A tryptophan, with its broad, flat ring, stands near the start of a helix on our target, a deoxycytidylate deaminase from an unclassified Caudoviricetes phage. Around it lie other hydrophobic side chains and several arginines. Let's see what a helical, 92-residue minibinder needs to fit this surface.

Here is the target: MRGQFVVQPSEWDRRFMRLAREAAGWSKDPDEQVGSVVVSPDRRRFSFGYNGLPWGMADDPEVLCNKDLKNALTIHAEQNALYNAPFDLEGWTLYVTKAPCLGCSLGIRQNRIARVVSAPIRPDSRWAAEQRRAVQVLEGLGVGVSWVSMEALDVDA

And here is the starting binder: MDRRKFNERERRLLMILLEFLEEEFDELEQEVQERNSEDSEEFREFIENFKEEFEEFLEDMKNGGHVDWEFFFDYVQYFWNLFFEFEDRLRR

Modelled complex:
């Protein structure tokens, strides 16, 4: 986490990360459960998502236990939060319990999200290099990125 | 999207949002009580009225079990928006 400065999060950033964590608990993914919330600048509108198979596809253990098939079919939490929002998302903040991949970062940019709040990149993850590149792309395109430790969310309770 | 019925998970998420508002009420009520400005009584009356309506809603949801979930979502949104409009006025 040396390359990830934990920006002092607002109380509402912590709360929306807790909400994203709750949504992550709904995921049936056997390997990793991820949640996301998108919130308007005035906090009056929001949408949420978690990673899972597409709408209309049953959570079939045969599919979920086949890692190549599951990974190919899985819609990411950020994607579902964006897809579920019936709003123009320009200027909104996206909260996610795992750092976005490059593909999700492009979707975040194309929806004109202004800021991403994410759990820090795990340096031992096989995805860490791609996630760092995704963050660099977001920041280079003017999308702010802030980091909130998932472990720190429970200290204030 | 018109959802006639929220599943148990969606209900839990919405209840967590209401818990956040309850926590904010406690802090906002304390802030208003500590104010000694010219409009402090007006803010106290507003927060008391809002709190009464909100707590009745929470009690109905926790005890009644009645589920018109489209209506429930609209009420969550109503209290959410009303709270932030008041907070904006207080902090202006």
């Amino acid at each position: 986490m040396r390359g990830q400065f934990v920006v002092q999060p607002s109380e509402w950033d912590r709360r929306f990360m807790r909400l994203a964590r709750e949504a992550a608990g709904w995921s049936k993914d056997p390997d990793e459960q991820v949640g996301s919330v998108v919130v308007s600048p005035d906090r009056r509108r929001f949408s949420f998502g978690y990673n899972g198979l597409p709408w209309g596809m049953a959570d079939d253990p045969e599919v979920l236990c086949n890692k190549d098939l599951k990974n190919a079919l899985t819609i990411h939490a950020e994607q579902n939060a964006l897809y579920n929002a019936p709003f123009d998302l320009e200027g909104w903040t996206l909260y996610v319990t795992k750092a976005p991949c490059l593909g999700c970062s492009l979707g975040i940019r194309q929806n004109r999200i202004a800021r991403v709040v994410s759990a820090p990149i795990r340096p031992d993850s096989r995805w860490a290099a791609e996630q760092r590149r995704a963050v660099q792309v977001l920041e280079g395109l003017g999308v702010g990125v802030s980091w909130v430790s998932m472990e720190a969310l429970d200290v204030d309770a | 999207m018109d959802r006639r019925k929220f599943n148990e998970r969606e209900r839990r998420l919405l209840m967590i949002l209401l818990e956040f508002l309850e926590e904010e009420f406690d802090e906002l009520e304390q802030e208003v009580q500590e104010r000694n400005s010219e409009d402090s009584e007006e803010f106290r009356e507003f927060i008391e009225n809002f709190k009464e309506e909100f707590e009745e809603f929470l009690e109905d949801m926790k005890n009644g079990g009645h589920v018109d979930w489209e209506f429930f979502f609209d009420y969550v949104q109503y209290f959410w928006n009303l709270f932030f409009e008041f907070e904006d006025r207080l902090r202006r």

Every structure and binding change you'll meet is a computer prediction, and none is an experimental observation. We compare each mutant with the best design so far, which I'll call the reference. Swaps are always in the binder.

## Mutant 1: E85Y

We begin with E85Y, which is disfavored by the calculation. A glutamate in helix 3 becomes an aromatic tyrosine, but neither version can be placed reliably on the target, so we have no contacts to interpret.

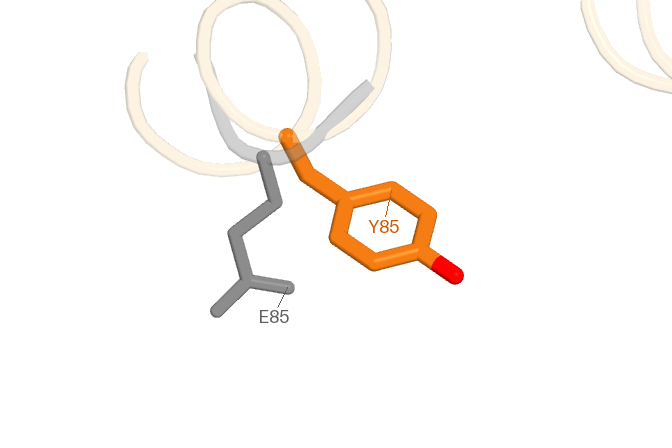
E85Y, with the old binder overlaid on the new pose, the old side chain gray and the new orange; target residues, blue in close-ups, are too distant to appear. These views use one predicted model apiece and draw its polar contacts as dashes; the text counts only contacts that most of the models share.

## Mutant 2: E24D+F84Y+D88R

For E24D+F84Y+D88R, the predicted effect is negative. An acid shortens in helix 1, while helix 3 gains a hydroxyl and reverses a charge. The binder's position is still uncertain, and so is the cause.

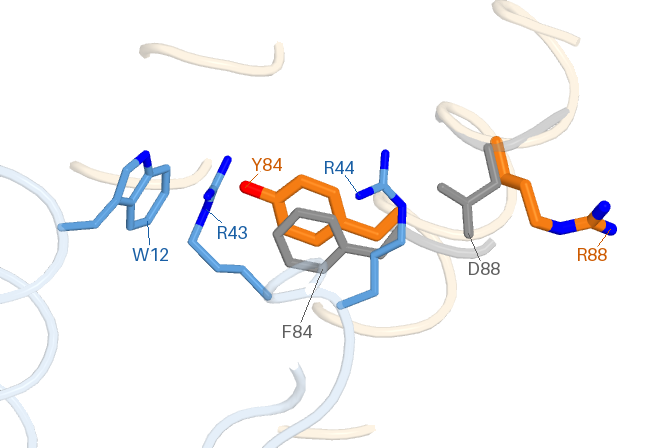
F84Y and D88R near target Trp12, Arg43 and Arg44, with the old binder overlaid on the new pose.

## Mutant 3: I16L

Now I16L, and the calculation disfavors it. Moving a side-chain branch in helix 1 yields no dependable docking, and the starting design remains our reference.

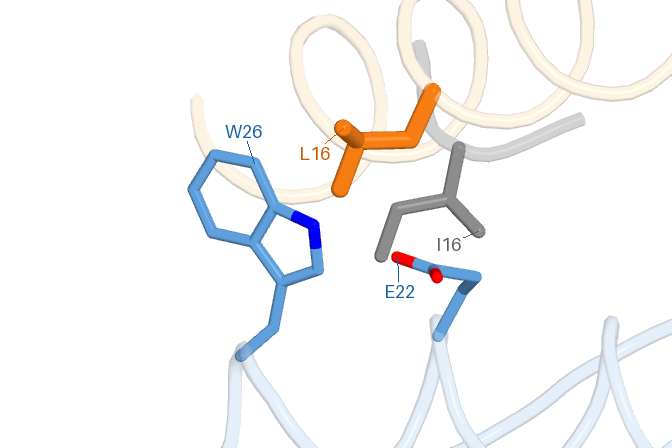
I16L near target Glu22 and Trp26, with the old binder overlaid on the new pose.

## Mutant 4: I16L+F20I+L28I

With I16L+F20I+L28I, the predicted effect is positive, and we carry all three forward. For the first time we have a defined interface. In binder helix 1, Leu16 rests against target Arg18, Leu19 and Glu22, and Ile20 against target Trp12, Arg15 and Leu19. Binder Ile28 makes no consistent contact.

These aliphatic side chains plausibly suit the target's leucine and the carbon stems of its charged neighbors. Since I16L alone is disfavored, the gain seems to need at least one of its companions, but we can't say which.

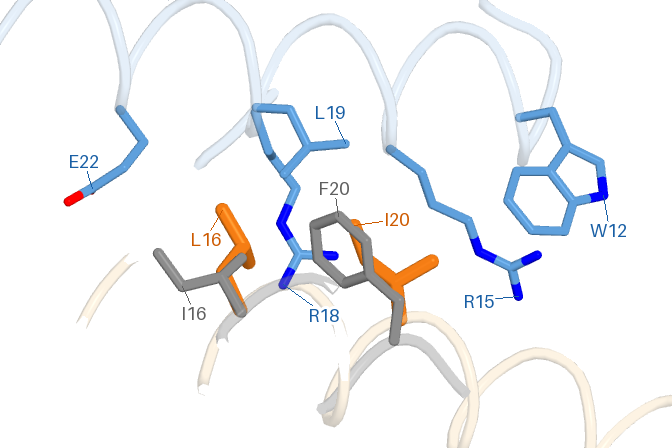
F20I and I16L against target Trp12, Arg15, Arg18, Leu19 and Glu22.

## Mutant 5: W80Q

W80Q is strongly disfavored by the calculation. In the reference, Trp80 of helix 3 nestles among target Trp12, Phe16, Arg44 and Phe46, and hydrogen-bonds to the backbone of target Arg43. With glutamine, the model loses confidence in the binder's placement. Glutamine can also donate a hydrogen bond, so what's missing is probably the ring's size and packing surface.

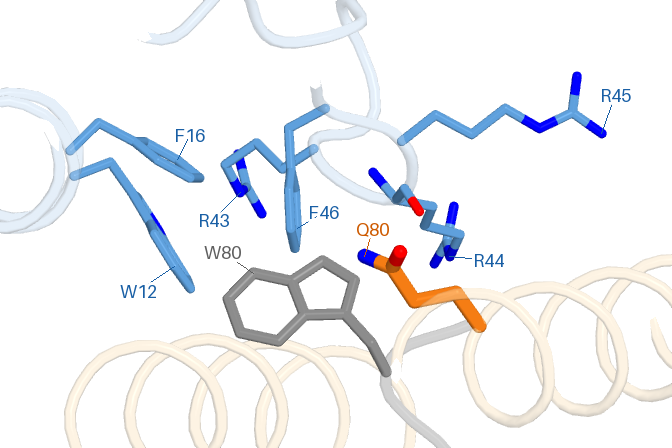
W80Q among target Trp12, Phe16, Arg43, Arg44 and Phe46.

## Mutant 6: N81P

Next door comes N81P, which the calculation favors, so it joins the reference. The asparagine leans on target Arg44, whereas proline only grazes target Arg44 and Arg45. Meanwhile, binder Val76 gains contact with target Phe46. Proline usually strains a helix, but here it may adjust helix 3 in a way that improves nearby packing.

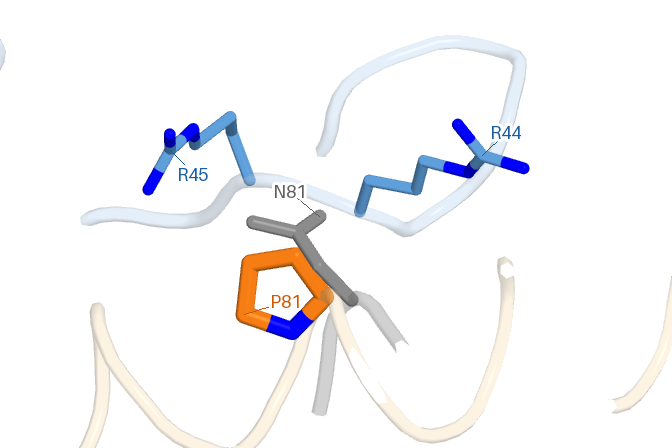
N81P beside target Arg44 and Arg45.

## Mutant 7: L17F+E23A+W80Q

Combine L17F+E23A+W80Q, and the predicted effect is strongly negative. No reliable arrangement survives. In the reference, Leu17 touches target Leu19 and Phe46, and Glu23 forms salt bridges with target Arg14, Arg15 and Arg18, which alanine cannot do. But losing binder Trp80 could be enough by itself, so we can't judge the other swaps.

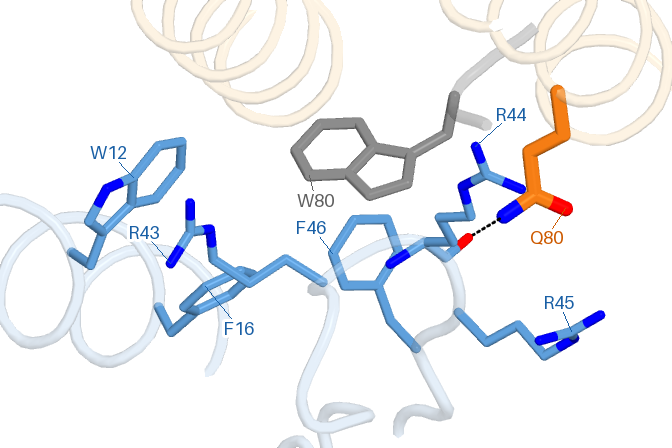
W80Q with target Trp12, Phe16 and Arg43 through Phe46.

## Mutant 8: S40I+E56Q+F83A

S40I+E56Q+F83A is heavily disfavored by the calculation. The first two swaps lie in helix 2 and the third in helix 3, and none of these positions steadily touches the target, before or after. Yet binder Glu23 loses its salt bridge to target Arg14, and binder Trp69 and Phe73 lose contact with target Phe48 and Ser47, respectively. Perhaps the helices shift, though no single swap can take the blame.

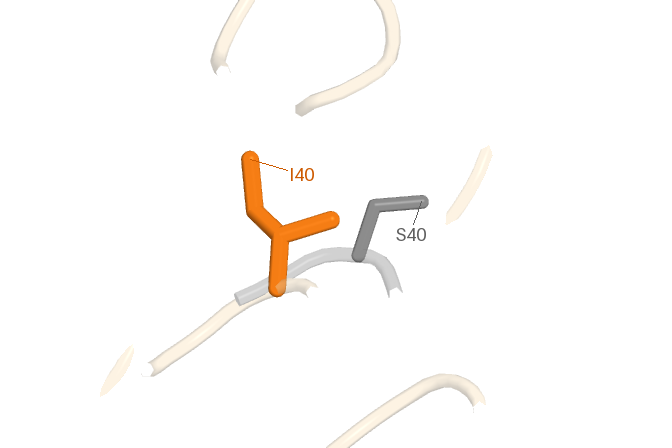
S40I, with no target residue near enough to draw.

## Mutant 9: L13V+L17F+D88R

L13V+L17F+D88R has a large negative predicted effect, and the docking becomes uncertain. All three swaps alter interface residues. In the reference, Leu13 fits against target Glu22, Trp26 and Phe48, Leu17 meets target Leu19 and Phe46, and Asp88 pairs with target Arg44. Valine may be too short, phenylalanine too bulky, or arginine repelled by arginine; this mutant doesn't separate those possibilities.

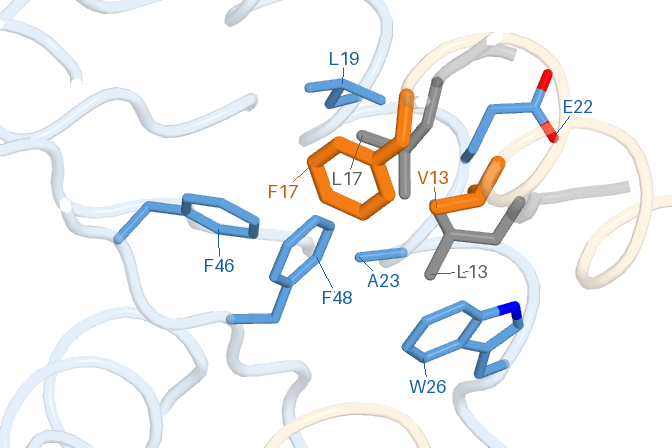
L13V and L17F near target Leu19, Glu22, Trp26, Phe46 and Phe48.

## Mutant 10: N7G+E87T

N7G+E87T is favored by the calculation and becomes the reference. Neither binder position, 7 in a loop or 87 in helix 3, holds a lasting target contact in either version. Binder Phe73, however, picks up packing against target Phe48 and Asn84. The benefit looks indirect, and could come from either swap or both.

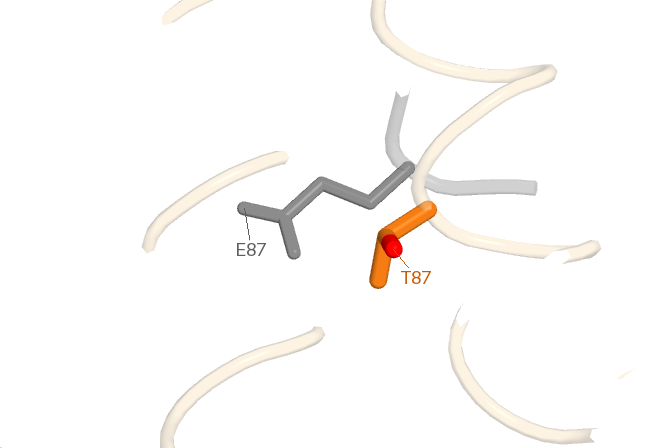
E87T, with no target residue within drawing range.

## Mutant 11: E19D+E27D+F84Y

For E19D+E27D+F84Y, the predicted effect is sharply negative. Shortening binder Glu19 in helix 1 removes its salt bridge to target Arg18. Binder Asp27 still reaches target Arg15, and Tyr84 keeps the phenylalanine's contacts with target Arg43 and Arg44.

Elsewhere, binder Glu24 switches from target Arg15 to Arg43, while binder Trp69 and Gln77 let go of target Asn84 and Phe87, respectively. The acid's lost reach may matter, but it is only one candidate in this wider rearrangement.

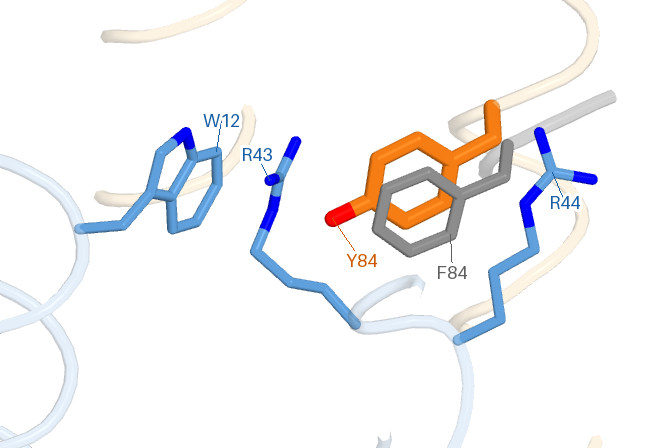
F84Y beside target Trp12, Arg43 and Arg44.

## Mutant 12: G65Q+F83A

Take G65Q+F83A: the predicted effect is positive, and both swaps stay. Neither the loop position, 65, nor position 83 in helix 3 engages the target steadily before or after, so contacts don't explain the gain. Notice that F83A also appears in the heavily disfavored mutant 8. A group's outcome is no verdict on each member.

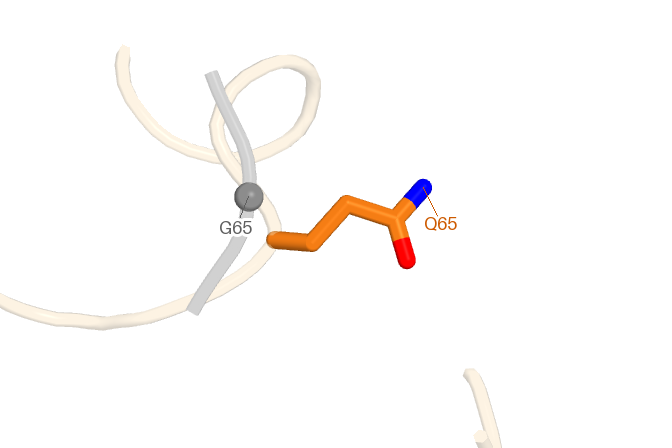
G65Q, with no target residue close enough to show.

## Mutant 13: E10Q+W80Q

E10Q+W80Q is strongly disfavored by the calculation, leaving no trustworthy placement. The reference's Glu10, in helix 1, lies against target Trp26, something a similarly sized glutamine might also manage. The likelier cause is removing binder Trp80 from its aromatic surroundings.

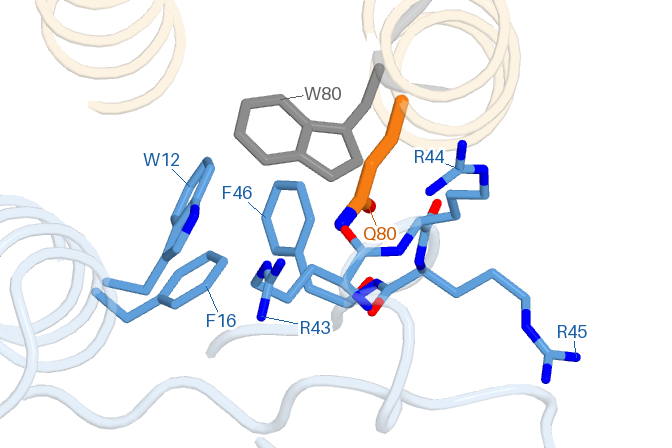
W80Q near target Trp12, Phe16, Arg44 and Phe46, with the mutant overlaid on the earlier pose.

## Mutant 14: R9E+L13F+V76S

With R9E+L13F+V76S, the predicted effect is negative. Binder Glu9 keeps the arginine's contact with target Trp26 and adds a backbone hydrogen bond to it. At binder position 13, phenylalanine retains target Leu19, Trp26 and Phe48 but trades Glu22 for Phe46. Binder Ser76 merely brushes target Phe46 and Phe48, where valine packs against Phe46.

Binder Ile20 gains target Leu19, but binder Glu10 and Arg12 lose their packing on target Trp26 and Glu22, respectively. Those losses, along with a small polar serine facing aromatic rings, may outweigh the additions.

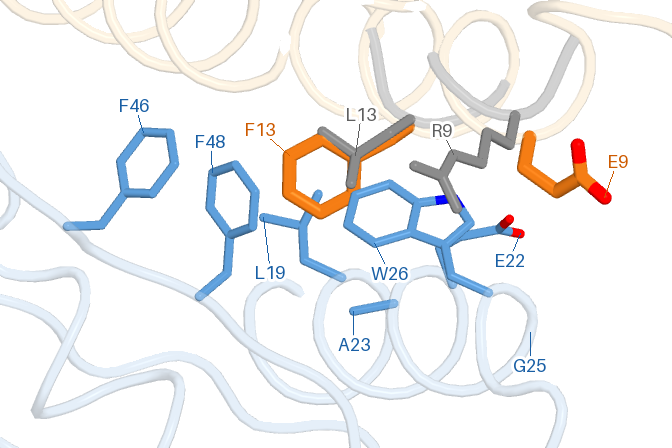
L13F and R9E near target Leu19, Glu22, Trp26, Phe46 and Phe48.

## Mutant 15: W80Q

On the current reference, W80Q has a strongly negative predicted effect. The ring that contacts target Trp12, Phe16, Arg44 and Phe46 is gone, and again the binder has no convincing position. The swaps adopted since mutant 5 haven't made it dispensable.

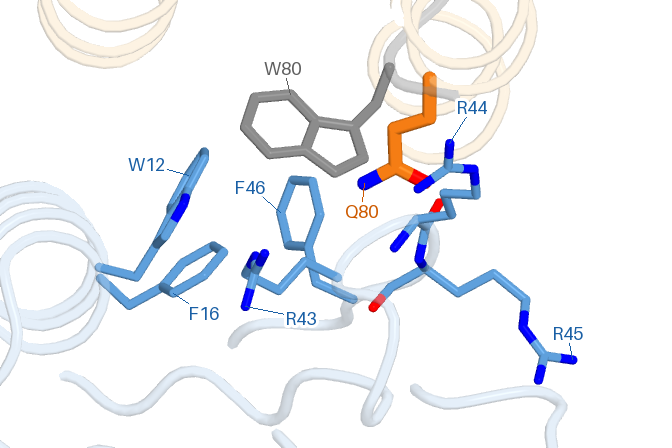
W80Q with target Trp12, Phe16 and Arg43 through Phe46, the mutant overlaid on the earlier pose.

## What this target asks for

Our best design is mutant 12, carrying N7G+I16L+F20I+L28I+G65Q+N81P+F83A+E87T. The calculation strongly favors it over the start and models its interface with confidence.

Here is its sequence: MDRRKFGERERRLLMLLLEILEEEFDEIEQEVQERNSEDSEEFREFIENFKEEFEEFLEDMKNGQHVDWEFFFDYVQYFWPLAFEFTDRLRR

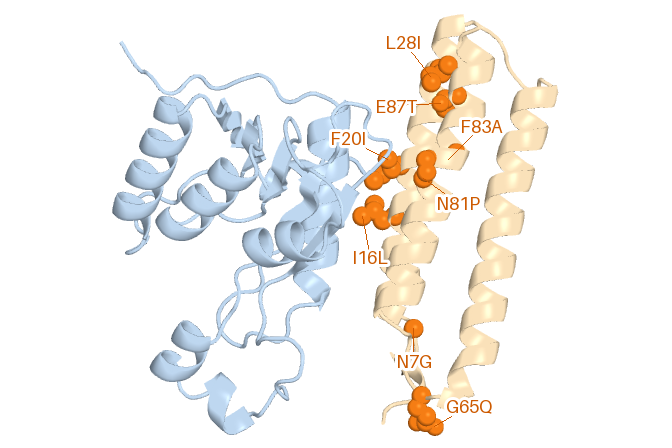
The final complex, with the target pale blue, the binder pale orange and side chains that differ from the start as orange spheres.

The predictions favor a hydrophobic center built from two binder helices. The clearest case is Trp80 in helix 3, which packs among target Trp12, Phe16 and Phe46 and hydrogen-bonds to the Arg43 backbone. Binder Trp69, Phe72, Phe73, Val76 and Phe84 extend that surface, and proline is favored over asparagine at 81. In helix 1, the favored set is aliphatic: Leu13, Leu16, Leu17 and Ile20, lying along the target helix from Trp12 to Trp26.

Around that center, the favored design offers complementary charges. Binder Glu23, Glu24 and Glu27 meet target Arg15, with Glu23 also reaching target Arg18. Binder Asp88 pairs with target Arg44, and binder Arg12 with target Glu22.

Above all, the predictions argue against trading Trp80 for glutamine. More tentatively, because these swaps come in groups, they discourage resizing the leucines at 13 and 17, making position 76 polar, and shortening or reversing the acids that face the target's arginines.